A binder at this site had to pair with charged side chains while covering the greasy ones between them. The target, the ParE toxin of the parDE type II toxin-antitoxin system from the Rhizobium/Agrobacterium group, offered helices in which acids and bases alternated with nonpolar residues, next to a short strand. The binder was a nanobody. All structures and binding changes here came from computational modelling, and none was measured.

Target sequence: MGLIIRRPQFIEDLRNVWDFIARDSERHADAFVLELEKRYLMLSEKPFLGVQRFPNYPGMRMFPFRKYIIIYDPLPDGSGIELIRLLHAARDYHRYFDD

Starting nanobody: QVQLVESGGGLVQAGDSLRLSCAASGRTFSSHNMGWFRQALGKEREFVAVILRGDGSTYYTDSVKGRFTISRDNAKNTVYLQMNSLKPEDTAVYYCARSLLTENMNISNEYDYHYWGQGTQVTVSS

Predicted starting complex, target first:
């Protein structure tokens, strides 16, 4: 299990997604978080699985998860990841990060 | 939407006890880790105690071990902090916090908690 650092914006993104799902079902919102955690724990062990799609942020990677995209950076020493954002996949993430 | 409301703070003498309560909203309260933090005037907010979902394991910062007890009542959606043998150094605003995280949580890092109450003042006079 690799090291996981969470940026404050990732924490806020997670809360917003949980709140959105929880309007229908808190149980489904909790299940989403559990599955998301399993996915980024896997990324912490294999930091380079995500793809580099951000020309202005060369180390930054994305990995899809359901309707969302995990935006993260591998840690420089290879020990894990830094979680940056959790964005909805329908959002224009290309424009968000600019070319 | 998750709401947290603290109560039970006040002015007491050194050696006294207080019990803080935190009322939480929501249907899956029992599935979340709940904690107490405190912030003294001019200082950073610091971890005090956490009670975990599931088996209800508890953890405390060293300065309160043996004096403070965190507990929860899942039927009432309430977390408690029983504070015994209070010292002037315990004077702070006490905040209840709720985390959505389950795995690989840093229990003492305030940024791993997603919802916060407004705080309740505890003042311990010497």
């Amino acid at each position: 299990m690799g090291l996981i650092i969470r940026r404050p914006q990732f924490i806020e993104d997670l809360r917003n997604v949980w709140d959105f799902i929880a309007r229908d079902s808190e149980r489904h919102a909790d299940a989403f978080v559990l599955e998301l955690e399993k996915r980024y724990l896997m990324l912490s062990e294999k930091p380079f699985l995500g793809v580099q799609r951000f020309p202005n942020y060369p180390g930054m990677r994305m990995f899809p998860f359901r309707k969302y995209i995990i935006i993260y950076d591998p840690l420089p020493d290879g020990s894990g990841i830094e979680l940056i954002r959790l964005l909805h996949a329908a959002r224009d993430y290309h424009r968000y990060f600019d070319d | 939407q998750v709401q947290l409301v603290e109560s039970g703070g006040g002015l007491v003498q050194a050696g006294d006890s207080l019990r803080l309560s935190c009322a939480a909203s929501g249907r899956t309260f029992s599935s979340h880790n709940m904690g107490w933090f405190r912030q003294a005037l001019g200082k950073e907010r610091e971890f005090v105690a956490v009670i975990l979902r599931g088996d209800g394991s508890t953890y405390y910062t060293d300065s309160v071990k043996g004096r403070f007890t965190i507990s929860r009542d899942n039927a009432k959606n309430t977390v408690y902090l029983q504070m015994n043998s209070l010292k002037p150094e315990d004077t702070a605003v006490y905040y209840c916090a709720r985390s959505l995280l389950t795995e690989n949580m840093n229990i003492s890092n305030e940024y791993d908690y997603h919802y916060w109450g407004q705080g309740t003042q505890v003042t311990v006079s010497s």

Residues were numbered sequentially along each chain, without an antibody numbering scheme. Each trial was made on the parent, the best design up to that point.

## Trial 1: N104F and H114Q

Against the parent, N104F and H114Q in CDR3 were predicted to leave a much poorer binder. F104 kept the backbone hydrogen bond to target R6 but lost the asparagine's packing on target I4, while Q114 lost the histidine's contact with target L14. Thinner nonpolar coverage may have been the cost, though neither mutation could be blamed alone.

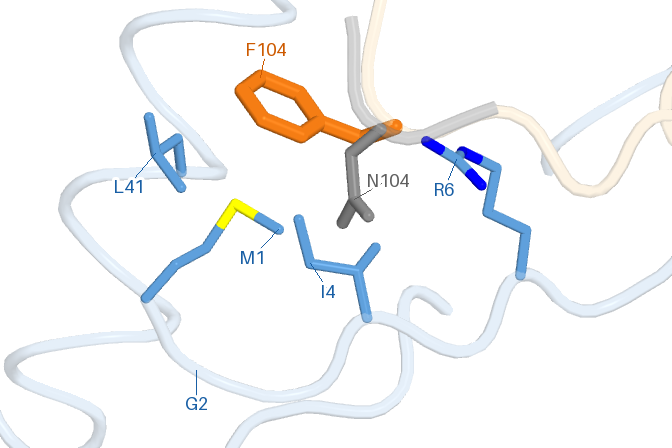
N104F near target M1, I4, R6 and L41, with the old side chain gray, the new one orange and target residues blue. These views use one predicted model apiece and draw its polar contacts as dashes; only those that persist from model to model count as bonds in the text.

## Trial 2: T28V and L101Y

With T28V in CDR1 and L101Y in CDR3, predicted recognition of the target was poorer than in the parent. T28 had hydrogen-bonded to target E26 and D30, whereas valine, similar in shape but lacking the hydroxyl, made no lasting contact. Y101 added packing on target L14, which apparently did not compensate.

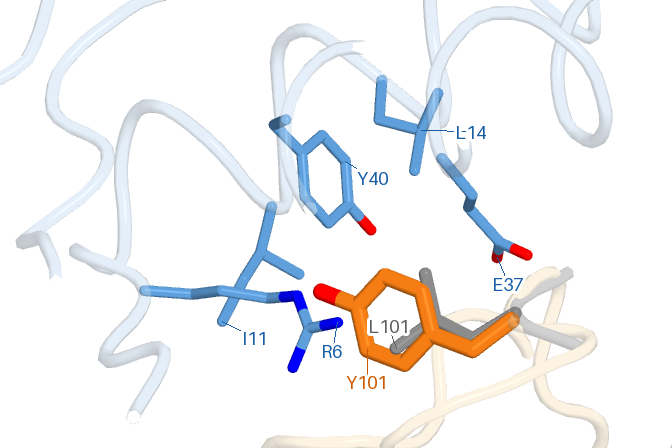
L101Y beside target R6, I11, L14, E37 and Y40.

## Trial 3: H32Y

H32Y in CDR1 yielded a binder expected to grip the target far less firmly. H32 had rested against target W18 and hydrogen-bonded to D30. The variant could not be placed reliably, so its contacts were unknown, but the longer tyrosine may have been unable to serve both partners.

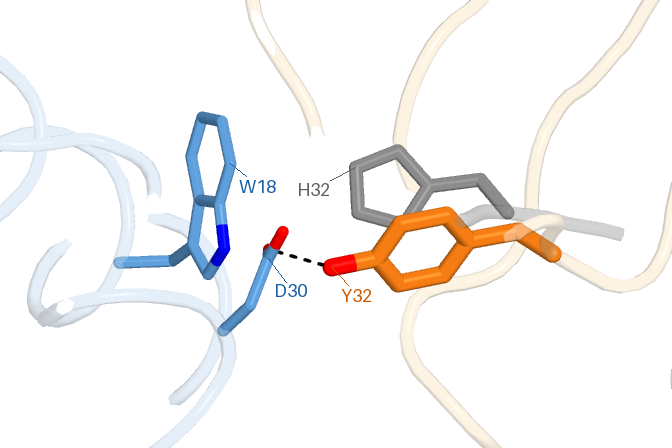
H32Y beside target W18 and D30.

## Trial 4: T102Y and E103F

With T102Y and E103F in CDR3, the modelled association was about as strong as the parent's. Y102 gave up threonine's side-chain hydrogen bond to target E37 but lay against V33 and L34, and F103 also reached L34. Both kept their backbone bonds to E37. New packing seemed to balance the lost polar contact.

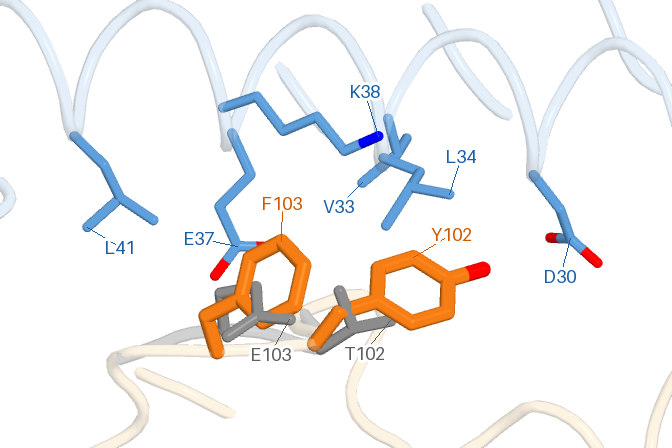
T102Y and E103F along target V33, L34, E37, K38 and L41.

## Trial 5: T102K

When T102K was introduced, the predicted complex was much weaker. T102 had bonded to target E37 through both backbone and side chain. Lysine might have paired with that acid, but no dependable binding arrangement emerged, suggesting that opposite charge alone was not enough.

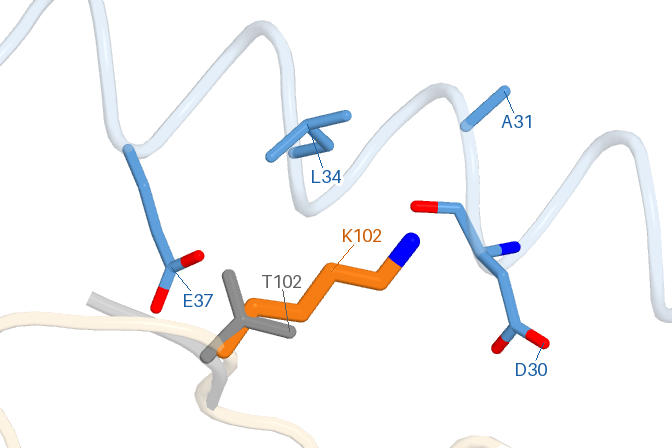
T102K, laid onto the parent's pose, near target D30, L34 and E37.

## Trial 6: L100F and L101G

L100F and L101G in CDR3 severely undermined the computed interaction. F100 extended its packing from target W18 to L14 and V33, but G101 lost the leucine's contact with R6. Binder T102 also lost its backbone bond to target E37, so the flexible glycine or the bulkier ring may have shifted the loop.

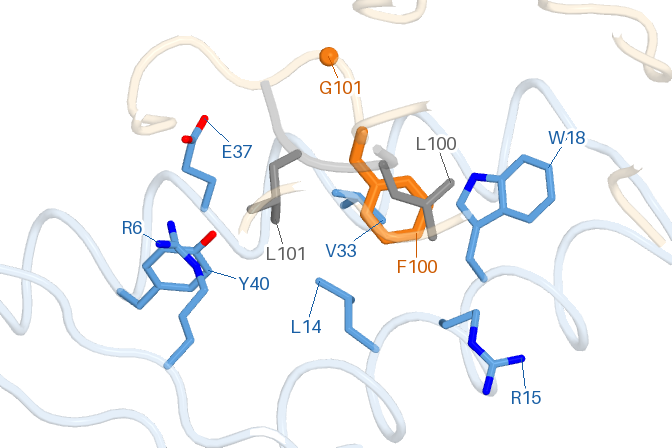
L100F and L101G among target R6, L14, W18, V33 and E37.

## Trial 7: T102M and Y115L

Together, T102M and Y115L in CDR3 were predicted to make a far poorer binder than the parent. They removed the hydroxyls that had bonded to target E37 and D19, respectively, along with the ring that had covered R15 and W18. The variant's placement was too uncertain to show which loss mattered.

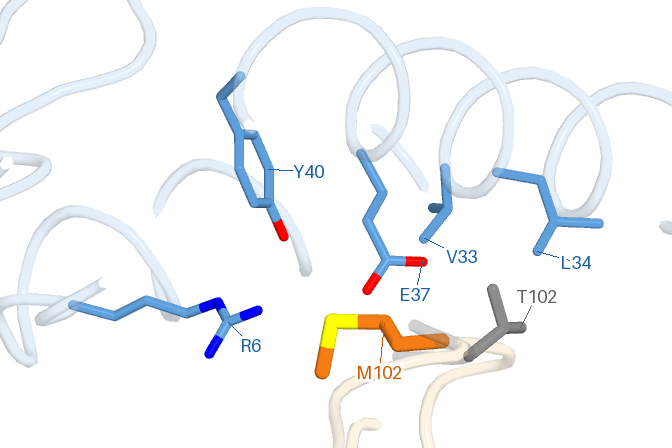
T102M near target V33, L34, E37 and Y40.

## Trial 8: T28H and Y111T

In the variant carrying T28H and the CDR3 mutation Y111T, modelled recognition fell far below the parent's. No trustworthy pose was found. Y111 had only grazed target I11, whereas T28 had bonded to E26 and D30, making a poorly fitting histidine the likelier, though unproven, cause.

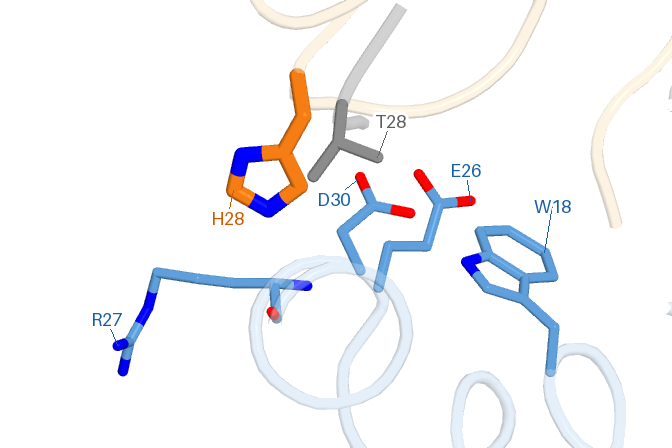
T28H near target W18, E26 and D30.

## Trial 9: E103F and H114F

E103F with H114F gave a binder predicted to hold on about as firmly as the parent. F103 spread from target L41 onto L34, E37 and K38, and F114 covered I11, L14 and R15 just as histidine had. The contacts did not explain why broader packing brought no gain.

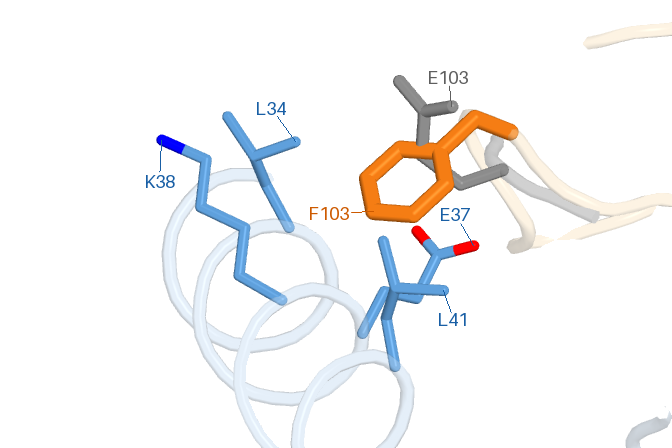
E103F against target L34, E37, K38 and L41.

## Trial 10: T28S and E103L

With T28S and E103L, the predicted association was stronger than the parent's. S28 preserved threonine's hydrogen bonds to target E26 and D30. L103 kept the backbone bond to E37 and, where glutamate had packed only on L41, also lay against L34, E37 and K38. Replacing an acid beside target E37 with a compact nonpolar group plausibly helped, although serine's share was unresolved. Both mutations were carried forward into the new parent.

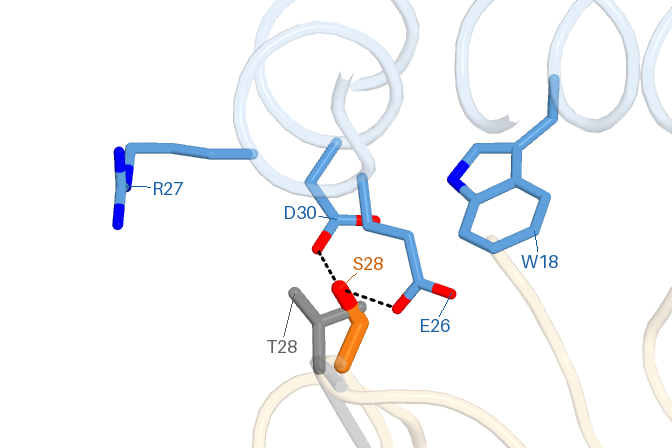
T28S near target W18, E26 and D30.

## Trial 11: S31Q and L103Y

When S31Q in CDR1 and L103Y were introduced, the modelled complex was weaker. Q31 merely brushed target D30, as serine had, and Y103 touched the same target residues as leucine. The contacts left the decline unexplained.

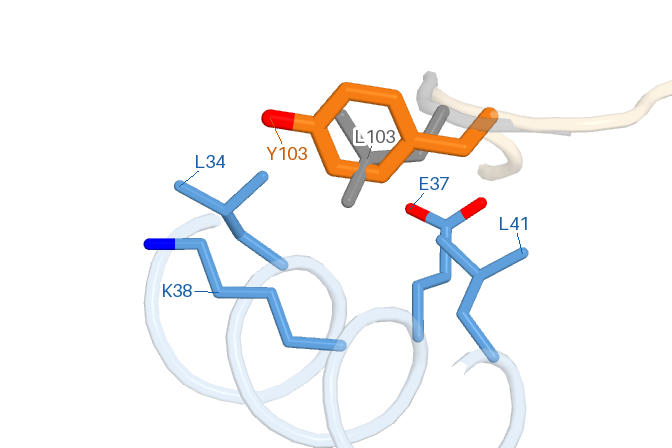
L103Y against target L34, E37, K38 and L41.

## Trial 12: H114N

H114N left the predicted interaction essentially undisturbed. Asparagine lost histidine's packing on target I11 and L14, but stayed against R15 and formed a hydrogen bond to the I11 backbone. The exchange appeared to be even, and the parent was retained.

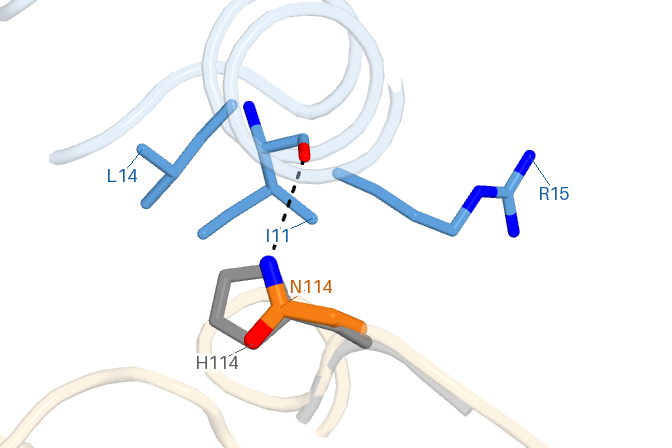
H114N beside target I11, L14 and R15.

## Trial 13: Y115S

Compared with the parent, Y115S was expected to leave a poorer binder. Y115 had lain against target R15 and D19 and hydrogen-bonded to D19, while serine scarcely reached R15. A hydroxyl apparently needed the ring's length to be useful here.

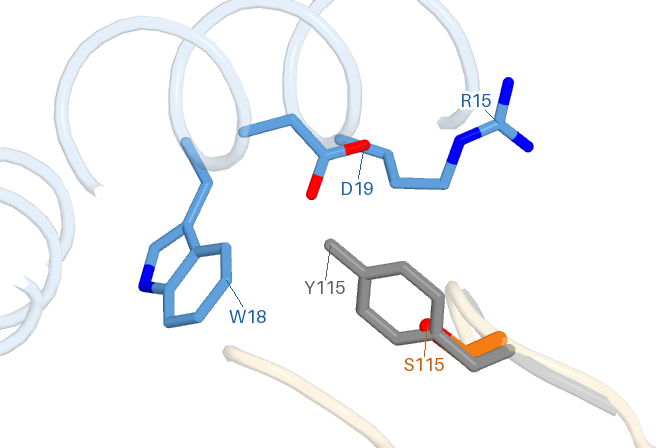
Y115S near target R15, W18 and D19.

## Trial 14: D112E

In the D112E variant, computed recognition improved over the parent. This CDR3 aspartate had formed a salt bridge with target R6. Glutamate kept it and also packed against the arginine, probably thanks to its extra methylene. The gain came despite binder L101 and N104 losing contact with target E37 and L41, respectively. D112E joined T28S and E103L in the new parent.

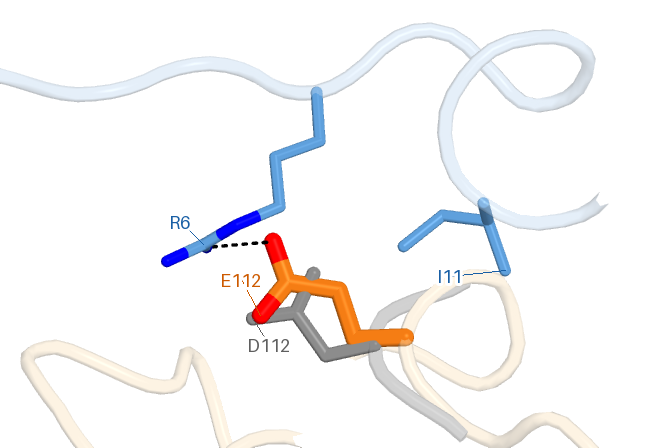
D112E near target R6 and I11.

## Trial 15: M105K and Y115Q

M105K and Y115Q in CDR3 produced a binder with a much looser predicted grip. M105 had hardly touched target R6, and K105 settled against M1. Q115 still met R15 but lost the bond to D19. That loss echoed Y115S, although a new positive charge near target R6 may also have hurt.

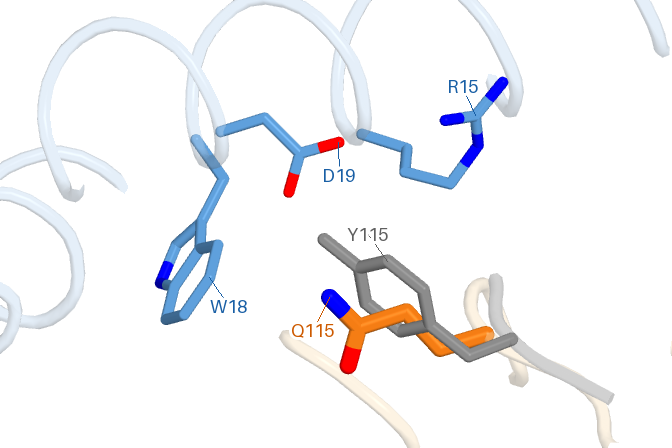
Y115Q near target R15, W18 and D19.

## Trial 16: N33S and Y111N

With N33S in CDR1 and Y111N, modelled binding was weaker than in the parent. Binder position 33 had no persistent target contact before or after, and N111 only skimmed target P8 and I11. Direct contacts offered no explanation.

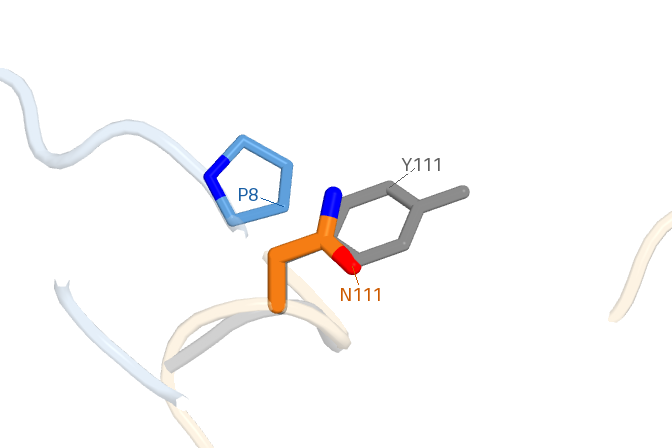
Y111N near target P8.

## Trial 17: S57E and Y111N

When S57E in CDR2 was paired with Y111N, the predicted complex was little different. Position 57 stayed clear of the target, and N111, like tyrosine, just grazed I11. Tolerance of Y111N here pointed toward N33S in the previous trial, perhaps through an effect on loop shape.

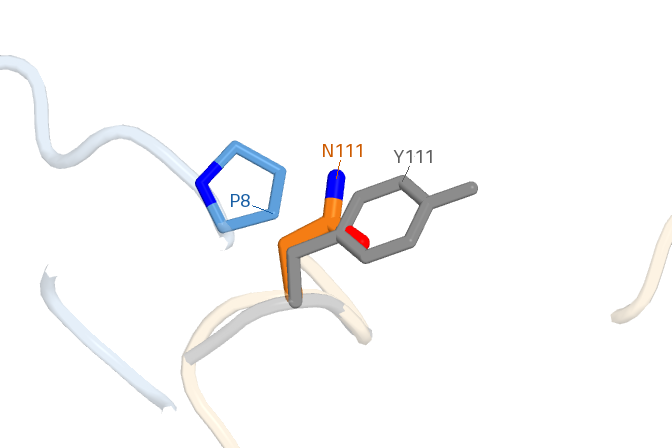
Y111N, from the variant also carrying S57E, near target P8.

## Trial 18: G26K and H32I

G26K and H32I in CDR1 greatly undermined the predicted interaction. K26 packed on target E26, which glycine had barely reached, but I32 lost the histidine's hold on W18 and D30. Binder S28 also lost its side-chain bond to target E26. Binder R98 picked up W18 and a salt bridge to D30, seemingly an inadequate substitute.

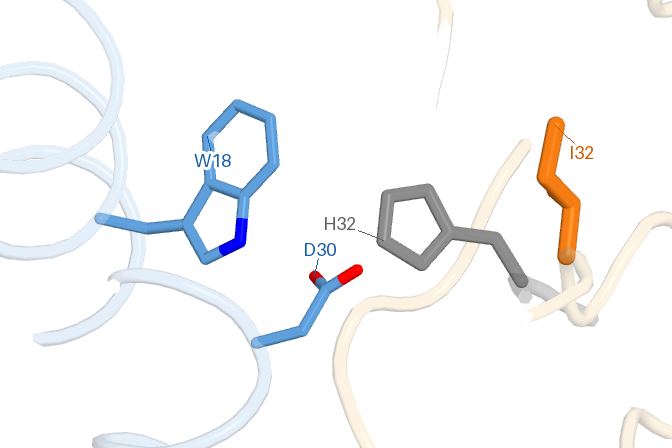
H32I near target W18 and D30.

## The resulting design

The best design overall carried T28S, E103L and D112E. It was predicted to bind far better than the start, with moderate confidence in the modelled interface.

Final nanobody: QVQLVESGGGLVQAGDSLRLSCAASGRSFSSHNMGWFRQALGKEREFVAVILRGDGSTYYTDSVKGRFTISRDNAKNTVYLQMNSLKPEDTAVYYCARSLLTLNMNISNEYEYHYWGQGTQVTVSS

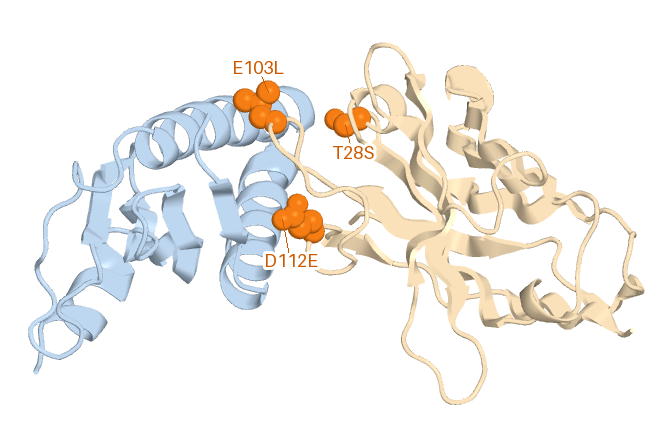
The final complex, with the target pale blue, the binder pale orange and side chains that differ from the start as orange spheres.

## What this target wanted

In CDR1, the predictions favored a small hydroxyl side chain at binder position 28, facing target E26 and D30, and histidine at 32, linking W18 and D30. In CDR3, they favored leucine at 103 over target L34 and K38, glutamate at 112 against R6, and tyrosine at 115 reaching R15 and D19. Binder L100, L101 and N104 covered the neighboring surface, and backbone bonds from 102 to 104 held target E37 and R6. Threonine suited 102, though tyrosine was tolerated alongside E103F, and 114 accepted asparagine or, with E103F, phenylalanine.

The single mutations argued against tyrosine at 32, lysine at 102 and serine at 115. Less certainly, the paired ones warned against losing the hydroxyl at 28, putting glycine at 101 or placing phenylalanine at 104. Added aromatic bulk brought no predicted gain, and the favored changes were modest ones that kept the polar anchors and extended the packing around them.